# Fitting a nanobody to a bacterial response regulator

The target is a response regulator from Chitinophagaceae, possibly just one domain of the protein.

Target sequence: MKKIILVEDDAAIRDVFSMALDPEKYEVLTYERGDSLLAGQTEVPDLFVLDKSIAGSNGLDICRFIKKSQQYHLVPVVILSASPDIVTSARQAGADDTITKPFTLKTLRTVIEKYTTQQG

Starting nanobody: QVQLVESGGGLVQPGGSLRLSCAASRSLSINSFIGWYRQAPGKERESVASHFGGGPANYADSVKGRFTISRDNAKNTVYLQMNSLKPEDTAVYYCTTVDGDEFSLSWGQGTQVTVSS

This is the structural model for those sequences.
Amino acid sequence: MKKIILVEDDAAIRDVFSMALDPEKYEVLTYERGDSLLAGQTEVPDLFVLDKSIAGSNGLDICRFIKKSQQYHLVPVVILSASPDIVTSARQAGADDTITKPFTLKTLRTVIEKYTTQQG
Amino acid sequence: QVQLVESGGGLVQPGGSLRLSCAASRSLSINSFIGWYRQAPGKERESVASHFGGGPANYADSVKGRFTISRDNAKNTVYLQMNSLKPEDTAVYYCTTVDGDEFSLSWGQGTQVTVSS
Repeated sequence: MKKIILVEDDAAIRDVFSMALDPEKYEVLTYERGDSLLAGQTEVPDLFVLDKSIAGSNGLDICRFIKKSQQYHLVPVVILSASPDIVTSARQAGADDTITKPFTLKTLRTVIEKYTTQQG
Repeated sequence: QVQLVESGGGLVQPGGSLRLSCAASRSLSINSFIGWYRQAPGKERESVASHFGGGPANYADSVKGRFTISRDNAKNTVYLQMNSLKPEDTAVYYCTTVDGDEFSLSWGQGTQVTVSS
């Protein structure tokens, strides 16, 4: 069972992530805000997925925090963004990949699988 | 972008029934996520019922056995049948879709349901 932490302030997007992934393979832990993560209070997942635009936070700032954290720095980070211009900024923040909205569920599943199966 | 308009809310006595409708401005893909959410005063928006693609419907524990989500693709309309209503079901009910082919999110403006004697 691979753990995915999603930080996303839209409730429907959080639900879609939880429903789109096989529950026998993935446990999706969703957060509306980055506060607990920035305080070091979440579990260590196998993958972080961060919306770039989160209420009260910038997903790139959270990514920078993750990549400097002794607790989290080895965990891959994928950034979701409405802007295709994000790729350079996400790389500079240390993100492992980006997904530009709009995207298909096939694309989502492919990226999730890419970053959760290489340890097996 | 799909526009969604909810209707069918109102005032009903405990034990009563309502049927909410969510009219979409265009046809919805069969691979779409369709959801009903509610928000009571001073509370966070919570999932009530949802359906994703060809899979089974999901329901919050508090509404299982009382609420049924359905869709009529010919009318581009999603329904929420609410039976055995309780005062704690009082909320604004919102419908949402996420198109499975484009991952395109839409929310309606909401319809008020009030359950009171």

The starting design is a 117-residue single-domain antibody that has no reliable modelled position on the target. Every structure and binding change here comes from computation, and none is confirmed by measurement.

Each mutant is built on the best design so far, the incumbent, and compared with it. Numbering runs sequentially along each chain and follows no antibody scheme. Substitutions always refer to the binder.

## CDR3 and its neighbours

If F103V is tested, it should come out far ahead of the starting design. The nanobody now settles into a defined pose, with CDR3 Val103 resting against target Val16, Phe103 and Leu105 and forming a backbone-to-backbone hydrogen bond with that Phe103. A compact hydrophobic side chain probably lets the two main chains approach more easily than a ring does. This mutant becomes the incumbent.

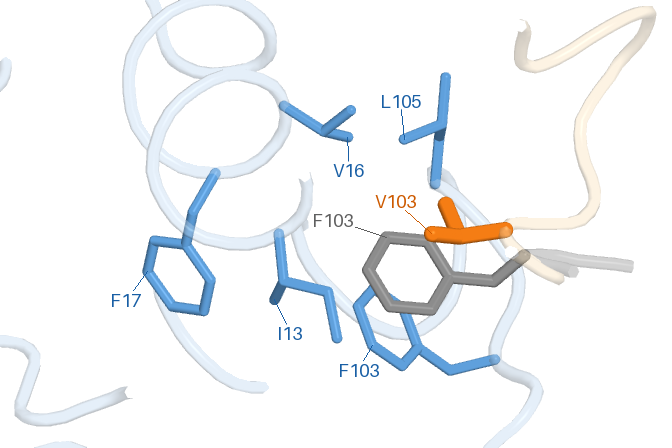
F103V beside target Val16, Phe103 and Leu105, with the old side chain gray, the new one orange and target residues blue, as in all close-ups. The close-ups each come from a single predicted structure, whose polar contacts are dashed; the text counts only contacts that most of the models share.

The bottom line on N58I with D101F is poorer predicted binding. CDR2 position 58 only grazes target Met19 either way. In CDR3, Asp101 lies against target Thr104 and hydrogen-bonds to the backbone of Leu105 and Lys106, whereas Phe101 merely brushes Thr104 and Leu105. Binder Val103 also leaves target Val16. The lost hydrogen bonds are a plausible cause, though the substitutions are not separated.

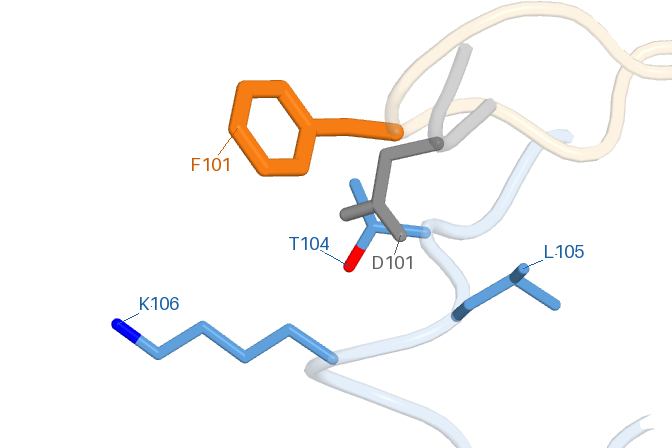
D101F beside target Thr104, Leu105 and Lys106.

With F33V and S104Y in place, the target is predicted to be engaged far worse than by the incumbent. CDR1 Phe33 covers target Asp15, Val16 and Met19, while CDR3 Ser104 just reaches target Pro102. The mutant has no dependable pose. Valine may be too short to cover that helical surface, or tyrosine may crowd the loop.

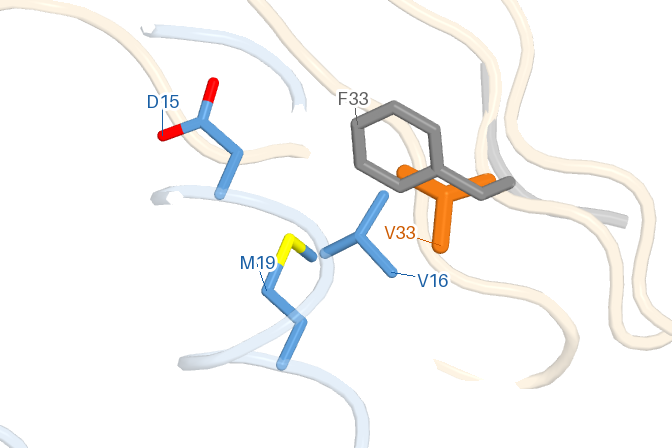
F33V laid onto the earlier design's pose, beside target Asp15, Val16 and Met19.

Modeling suggests that with V98F and L105P, both in CDR3, the binder gains affinity. Phe98 presses against target Val16, which valine only skims. Pro105 keeps the leucine's contacts with target Ala12 and Ile13 and adds Asp10.

Elsewhere, binder Gly100 gains a backbone hydrogen bond to target Leu105, Trp107 hydrogen-bonds to target Asp10, and Glu44 meets target Glu32. Binder Phe52 leaves Met19 and Ala20, and Asp101 eases off Thr104. The ring may fill spare room while proline stiffens the loop. Both substitutions are carried forward.

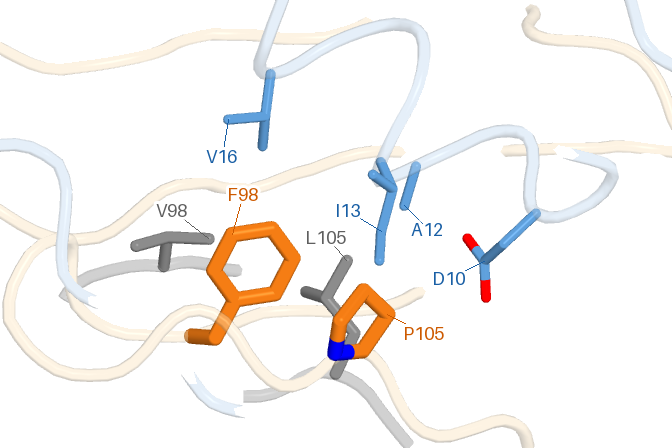
V98F and L105P beside target Asp10, Ala12, Ile13 and Val16.

T96N with V103A should come out far behind the incumbent. At the base of CDR3, Asn96 sits closer to target Ala12 than threonine does. But Ala103 touches target Pro102 in place of Phe103 and Leu105, and its backbone hydrogen bond is gone. Binder Glu102 loses Pro102, while Phe52 regains Met19 and Ala20. Alanine may be too small to hold the loop in register, although Asn96 could also contribute.

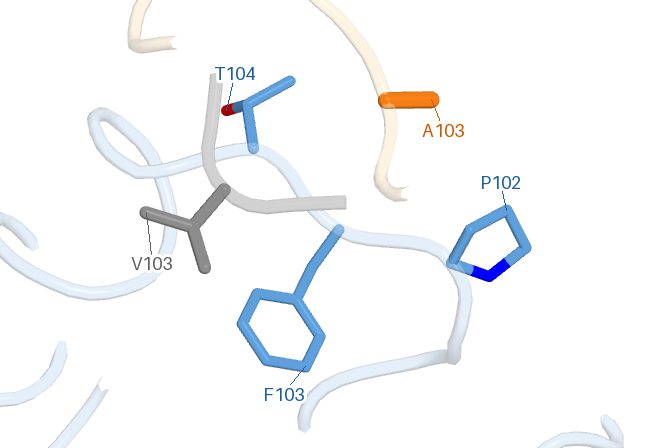
V103A beside target Pro102, Phe103 and Thr104, with the old binder laid onto the new pose.

For G100Y, the prediction is essentially unchanged binding. Tyr100 keeps the backbone hydrogen bond to target Leu105 and adds side-chain contact there, while binder Val103 loses its own contact with that leucine. One contact seems to replace another, and glycine stays.

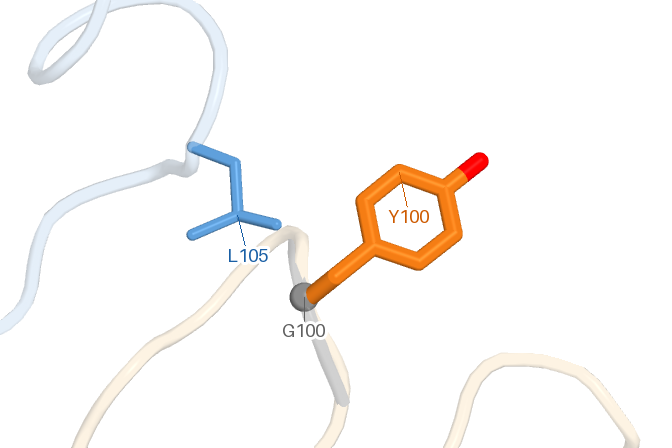
G100Y beside target Leu105.

With F33I and E102F in place, modelled engagement is far worse. The incumbent has Phe33 on target Asp15, Val16 and Met19, and CDR3 Glu102 on target Pro102, but the mutant finds no reliable pose. Losing the broad ring at 33 is again a suspect, again alongside a second change.

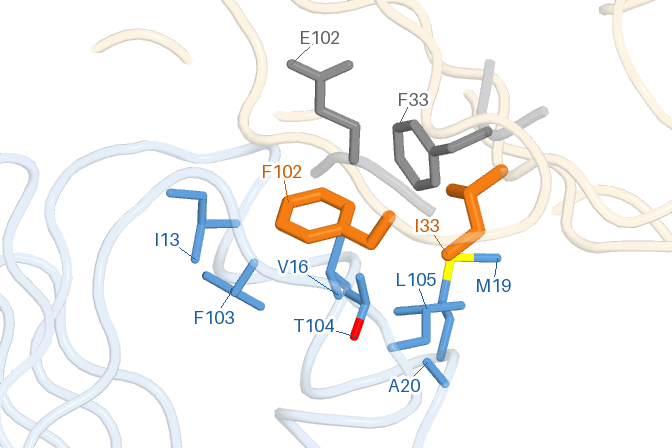
F33I and E102F with target Val16, Met19, Phe103, Leu105 and nearby residues.

Modeling suggests that D101S with E102W costs the binder a great deal of affinity. Ser101 touches the target loop only lightly, much as aspartate now does. Trp102 spreads from target Pro102 onto Phe103 and Thr104, and binder Phe52 reaches Ala20, yet Gly100 loses its backbone bond to target Leu105. The added surface may come at the price of loop alignment.

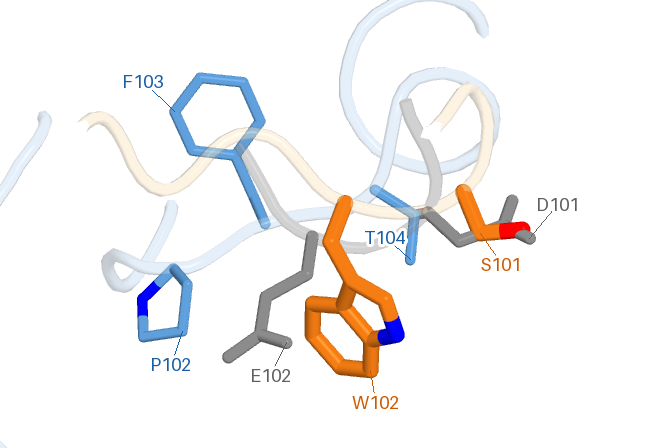
D101S and E102W beside target Pro102, Phe103 and Thr104.

If F98Y with P105V is tested, it should fall far behind the incumbent. Phe98 lies on target Val16 and Pro105 on Asp10, Ala12 and Ile13, whereas the mutant has no settled pose. A hydroxyl may be unwelcome in a hydrophobic spot, or valine may shape the loop differently from proline.

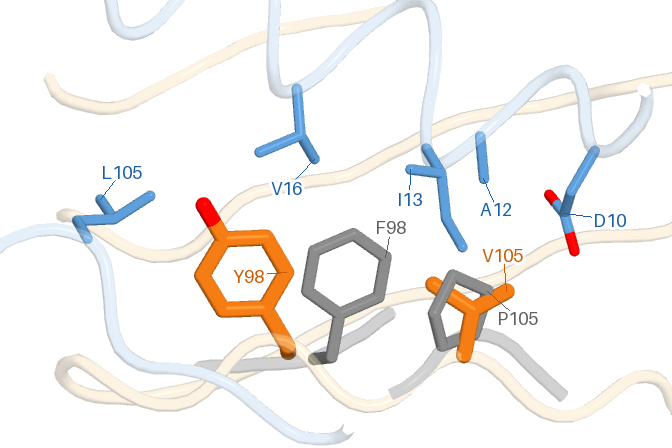
F98Y and P105V beside target Asp10, Ala12, Ile13, Val16 and Leu105.

The bottom line on N58L with V103F is much poorer predicted binding. Leu58 makes firmer contact with target Met19. The restored binder Phe103 keeps its backbone bond but swaps target Leu105 for Ala12, Ile13 and Val16. Although binder Phe52 regains Met19 and Ala20, Gly100 loses its backbone bond and Pro105 leaves target Asp10. The ring may wedge CDR3 out of place, which would fit the first mutant's result.

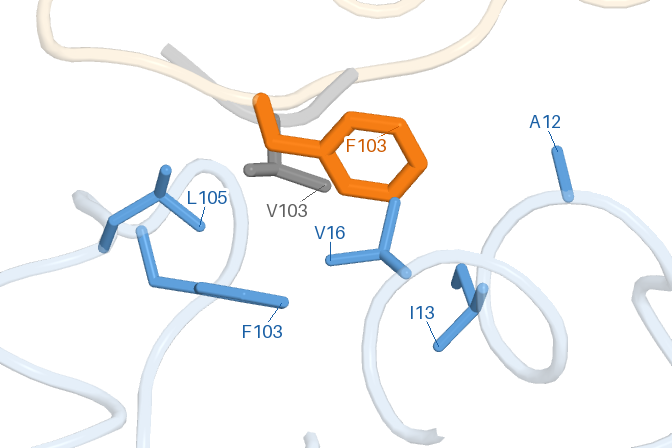
V103F beside target Ala12, Ile13, Val16, Phe103 and Leu105.

With D101N and V103I in place, the target should be engaged about as well as by the incumbent. Asn101 brushes target Phe103 and Thr104 just as aspartate does. Ile103 keeps valine's contacts and backbone bond and adds target Val16 and Thr104, while binder Phe52 and Phe98 also touch more of the helix. These conservative changes appear tolerated, but the extra contacts bring no clear gain, so the incumbent stays.

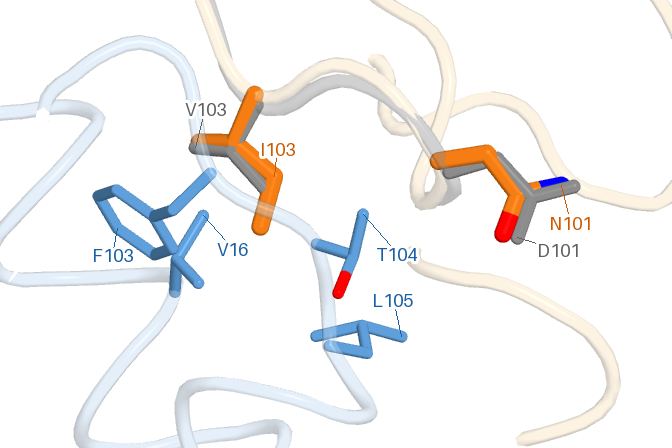
D101N and V103I beside target Val16, Phe103, Thr104 and Leu105.

Modeling suggests that the binder retains its affinity with G100S. Like tyrosine, serine preserves the backbone bond to target Leu105 and adds contact with it. The main chain seems to do the work here, and Gly100 remains.

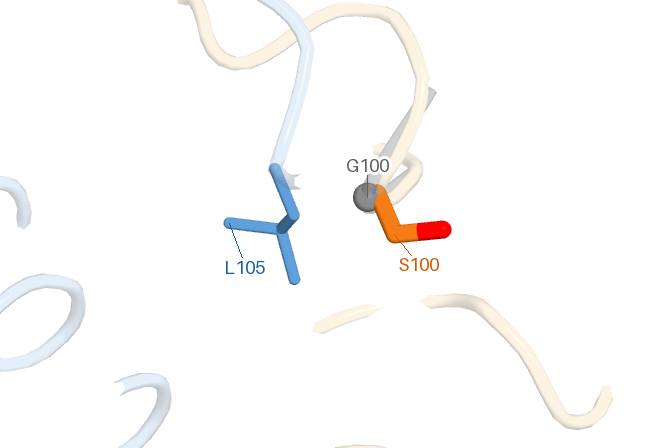
G100S beside target Leu105.

## CDR2 and the surrounding interface

F52A with D101Y should come out far behind the incumbent. CDR2 Phe52 rests on target Leu105 and Asp101 skims Phe103 and Thr104, but the mutant has no trustworthy pose. Alanine may leave a hydrophobic gap, or a ring at 101 may disturb CDR3.

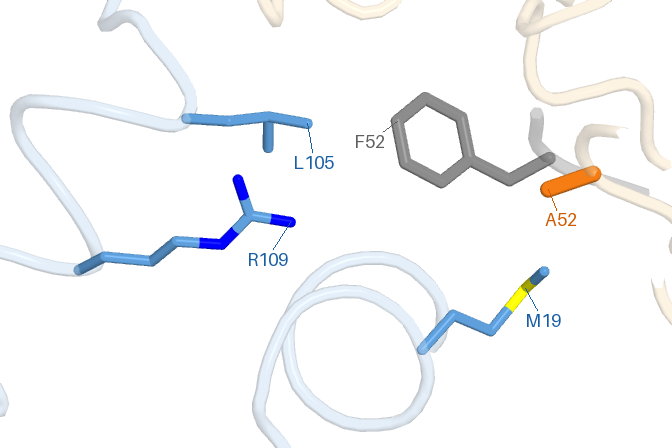
F52A beside target Met19, Leu105 and Arg109.

For S50T with F52L, both in CDR2, the prediction is improved binding. Thr50 sits against target Asp15 and Met19, which serine scarcely reaches. Leu52 keeps target Leu105 and adds Val16, Met19 and Ala20, while binder Glu44 loosens its contact with target Glu32. Threonine's extra methyl and leucine's flexible, branched shape probably fit the helix more snugly. The pair becomes the new incumbent.

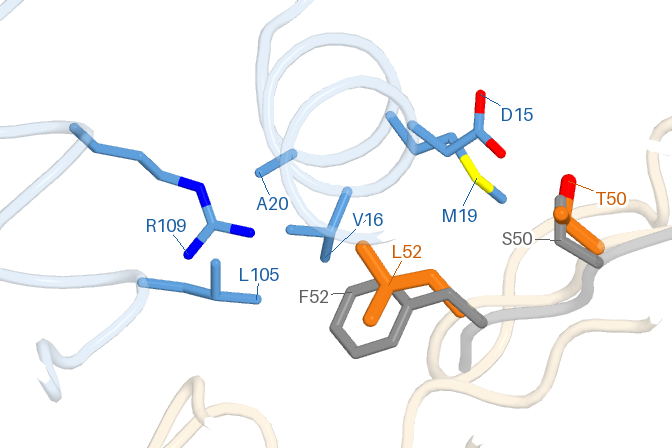
S50T and F52L beside target Asp15, Val16, Met19, Ala20 and Leu105.

With G55Y in place, modelled engagement is about equal to the incumbent's. CDR2 Gly55 has no consistent target contact, while Tyr55 hydrogen-bonds to target Arg109. A bond at the rim may be worth little because water competes for both partners. Glycine stays.

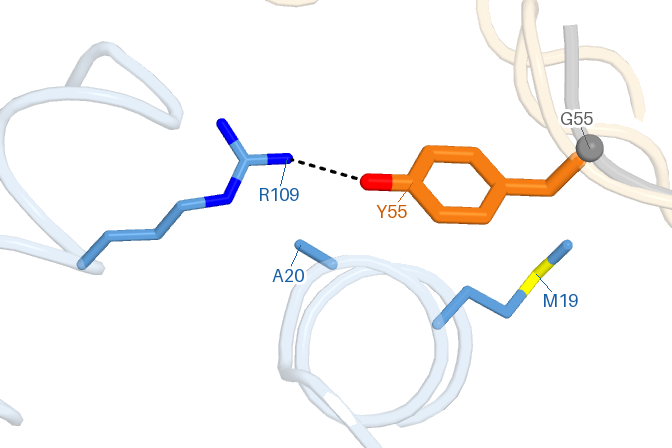
G55Y beside target Met19, Ala20 and Arg109.

## Along the target helix

Modeling suggests that the binder loses affinity with P105A. Proline touches target Asp10, Ala12 and Ile13, and alanine keeps only Ile13. This single substitution shows that proline contributes, probably through its ring's contact surface and perhaps its rigidity.

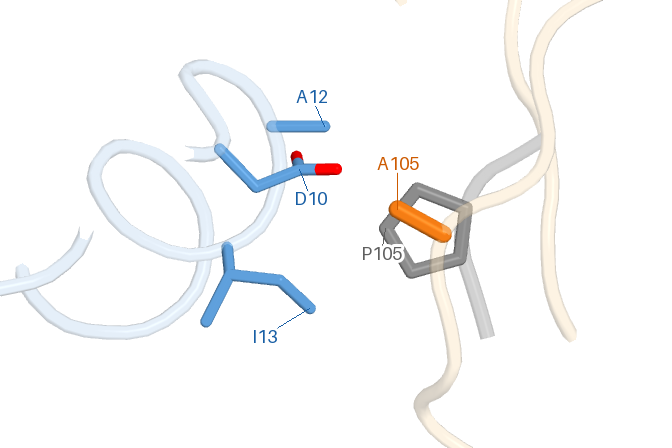
P105A beside target Asp10, Ala12 and Ile13.

If F33W with T50W is tested, it should come out behind the incumbent. Both tryptophans keep their predecessors' partners: target Asp15 and Met19, plus Val16 for Trp33. Binder Val103 regains target Val16 and Glu44 closes on Glu32, but Leu52 loses Val16, Ala20 and Leu105. Two large rings on the same patch may prop CDR2 away from the surface.

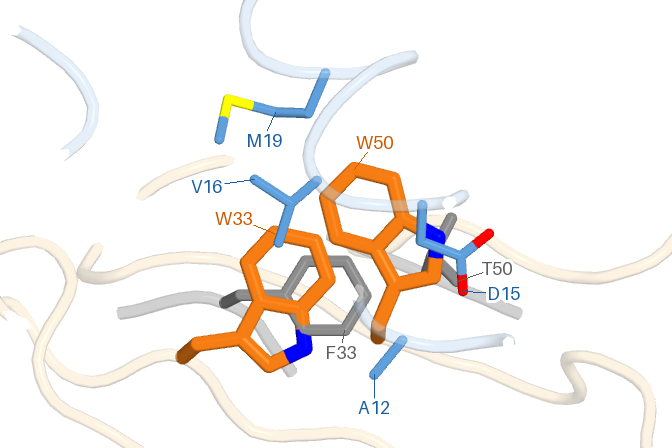
F33W and T50W beside target Ala12, Asp15, Val16 and Met19.

## What this target wants

The best design overall carries S50T, F52L, V98F, F103V and L105P. It has a well-defined modelled interface and is predicted to bind far better than the start.

Final nanobody: QVQLVESGGGLVQPGGSLRLSCAASRSLSINSFIGWYRQAPGKERESVATHLGGGPANYADSVKGRFTISRDNAKNTVYLQMNSLKPEDTAVYYCTTFDGDEVSPSWGQGTQVTVSS

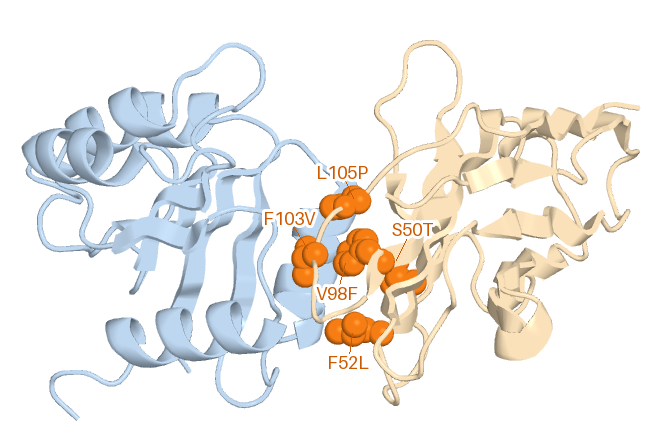
The final complex, with the target pale blue, the binder pale orange and side chains that differ from the start as orange spheres.

The predictions favor a binder that covers the target helix from Ala11 to Ala20 and pairs its backbone with the nearby loop at Phe103 and Leu105.

On the helix, they favor close-fitting, mostly hydrophobic side chains: binder Phe33, Thr50, Leu52 and Phe98 around target Asp15, Val16 and Met19, and Pro105 against Asp10, Ala12 and Ile13. The framework supplies polar anchors that no mutant probes, with Tyr37 and Ser47 hydrogen-bonding to target Asp15, and Trp107 to Asp10. Binder Glu44 remains near the like-charged target Glu32, a possible liability.

At the loop, the predictions favor a medium, branched side chain at binder position 103, valine or perhaps isoleucine, with the backbone bonds from positions 100 and 103 intact. Binder positions 55 and 100 tolerate the larger residues tried, without clear benefit.

They disfavor phenylalanine at binder position 103 and alanine at 105. On the weaker evidence of paired substitutions, also avoid shrinking Phe33, alanine at 52 or 103, aromatics at 101 or 102, and tryptophans at both 33 and 50. Extra contact from one side chain tends not to pay when it displaces the contacts of its neighbours.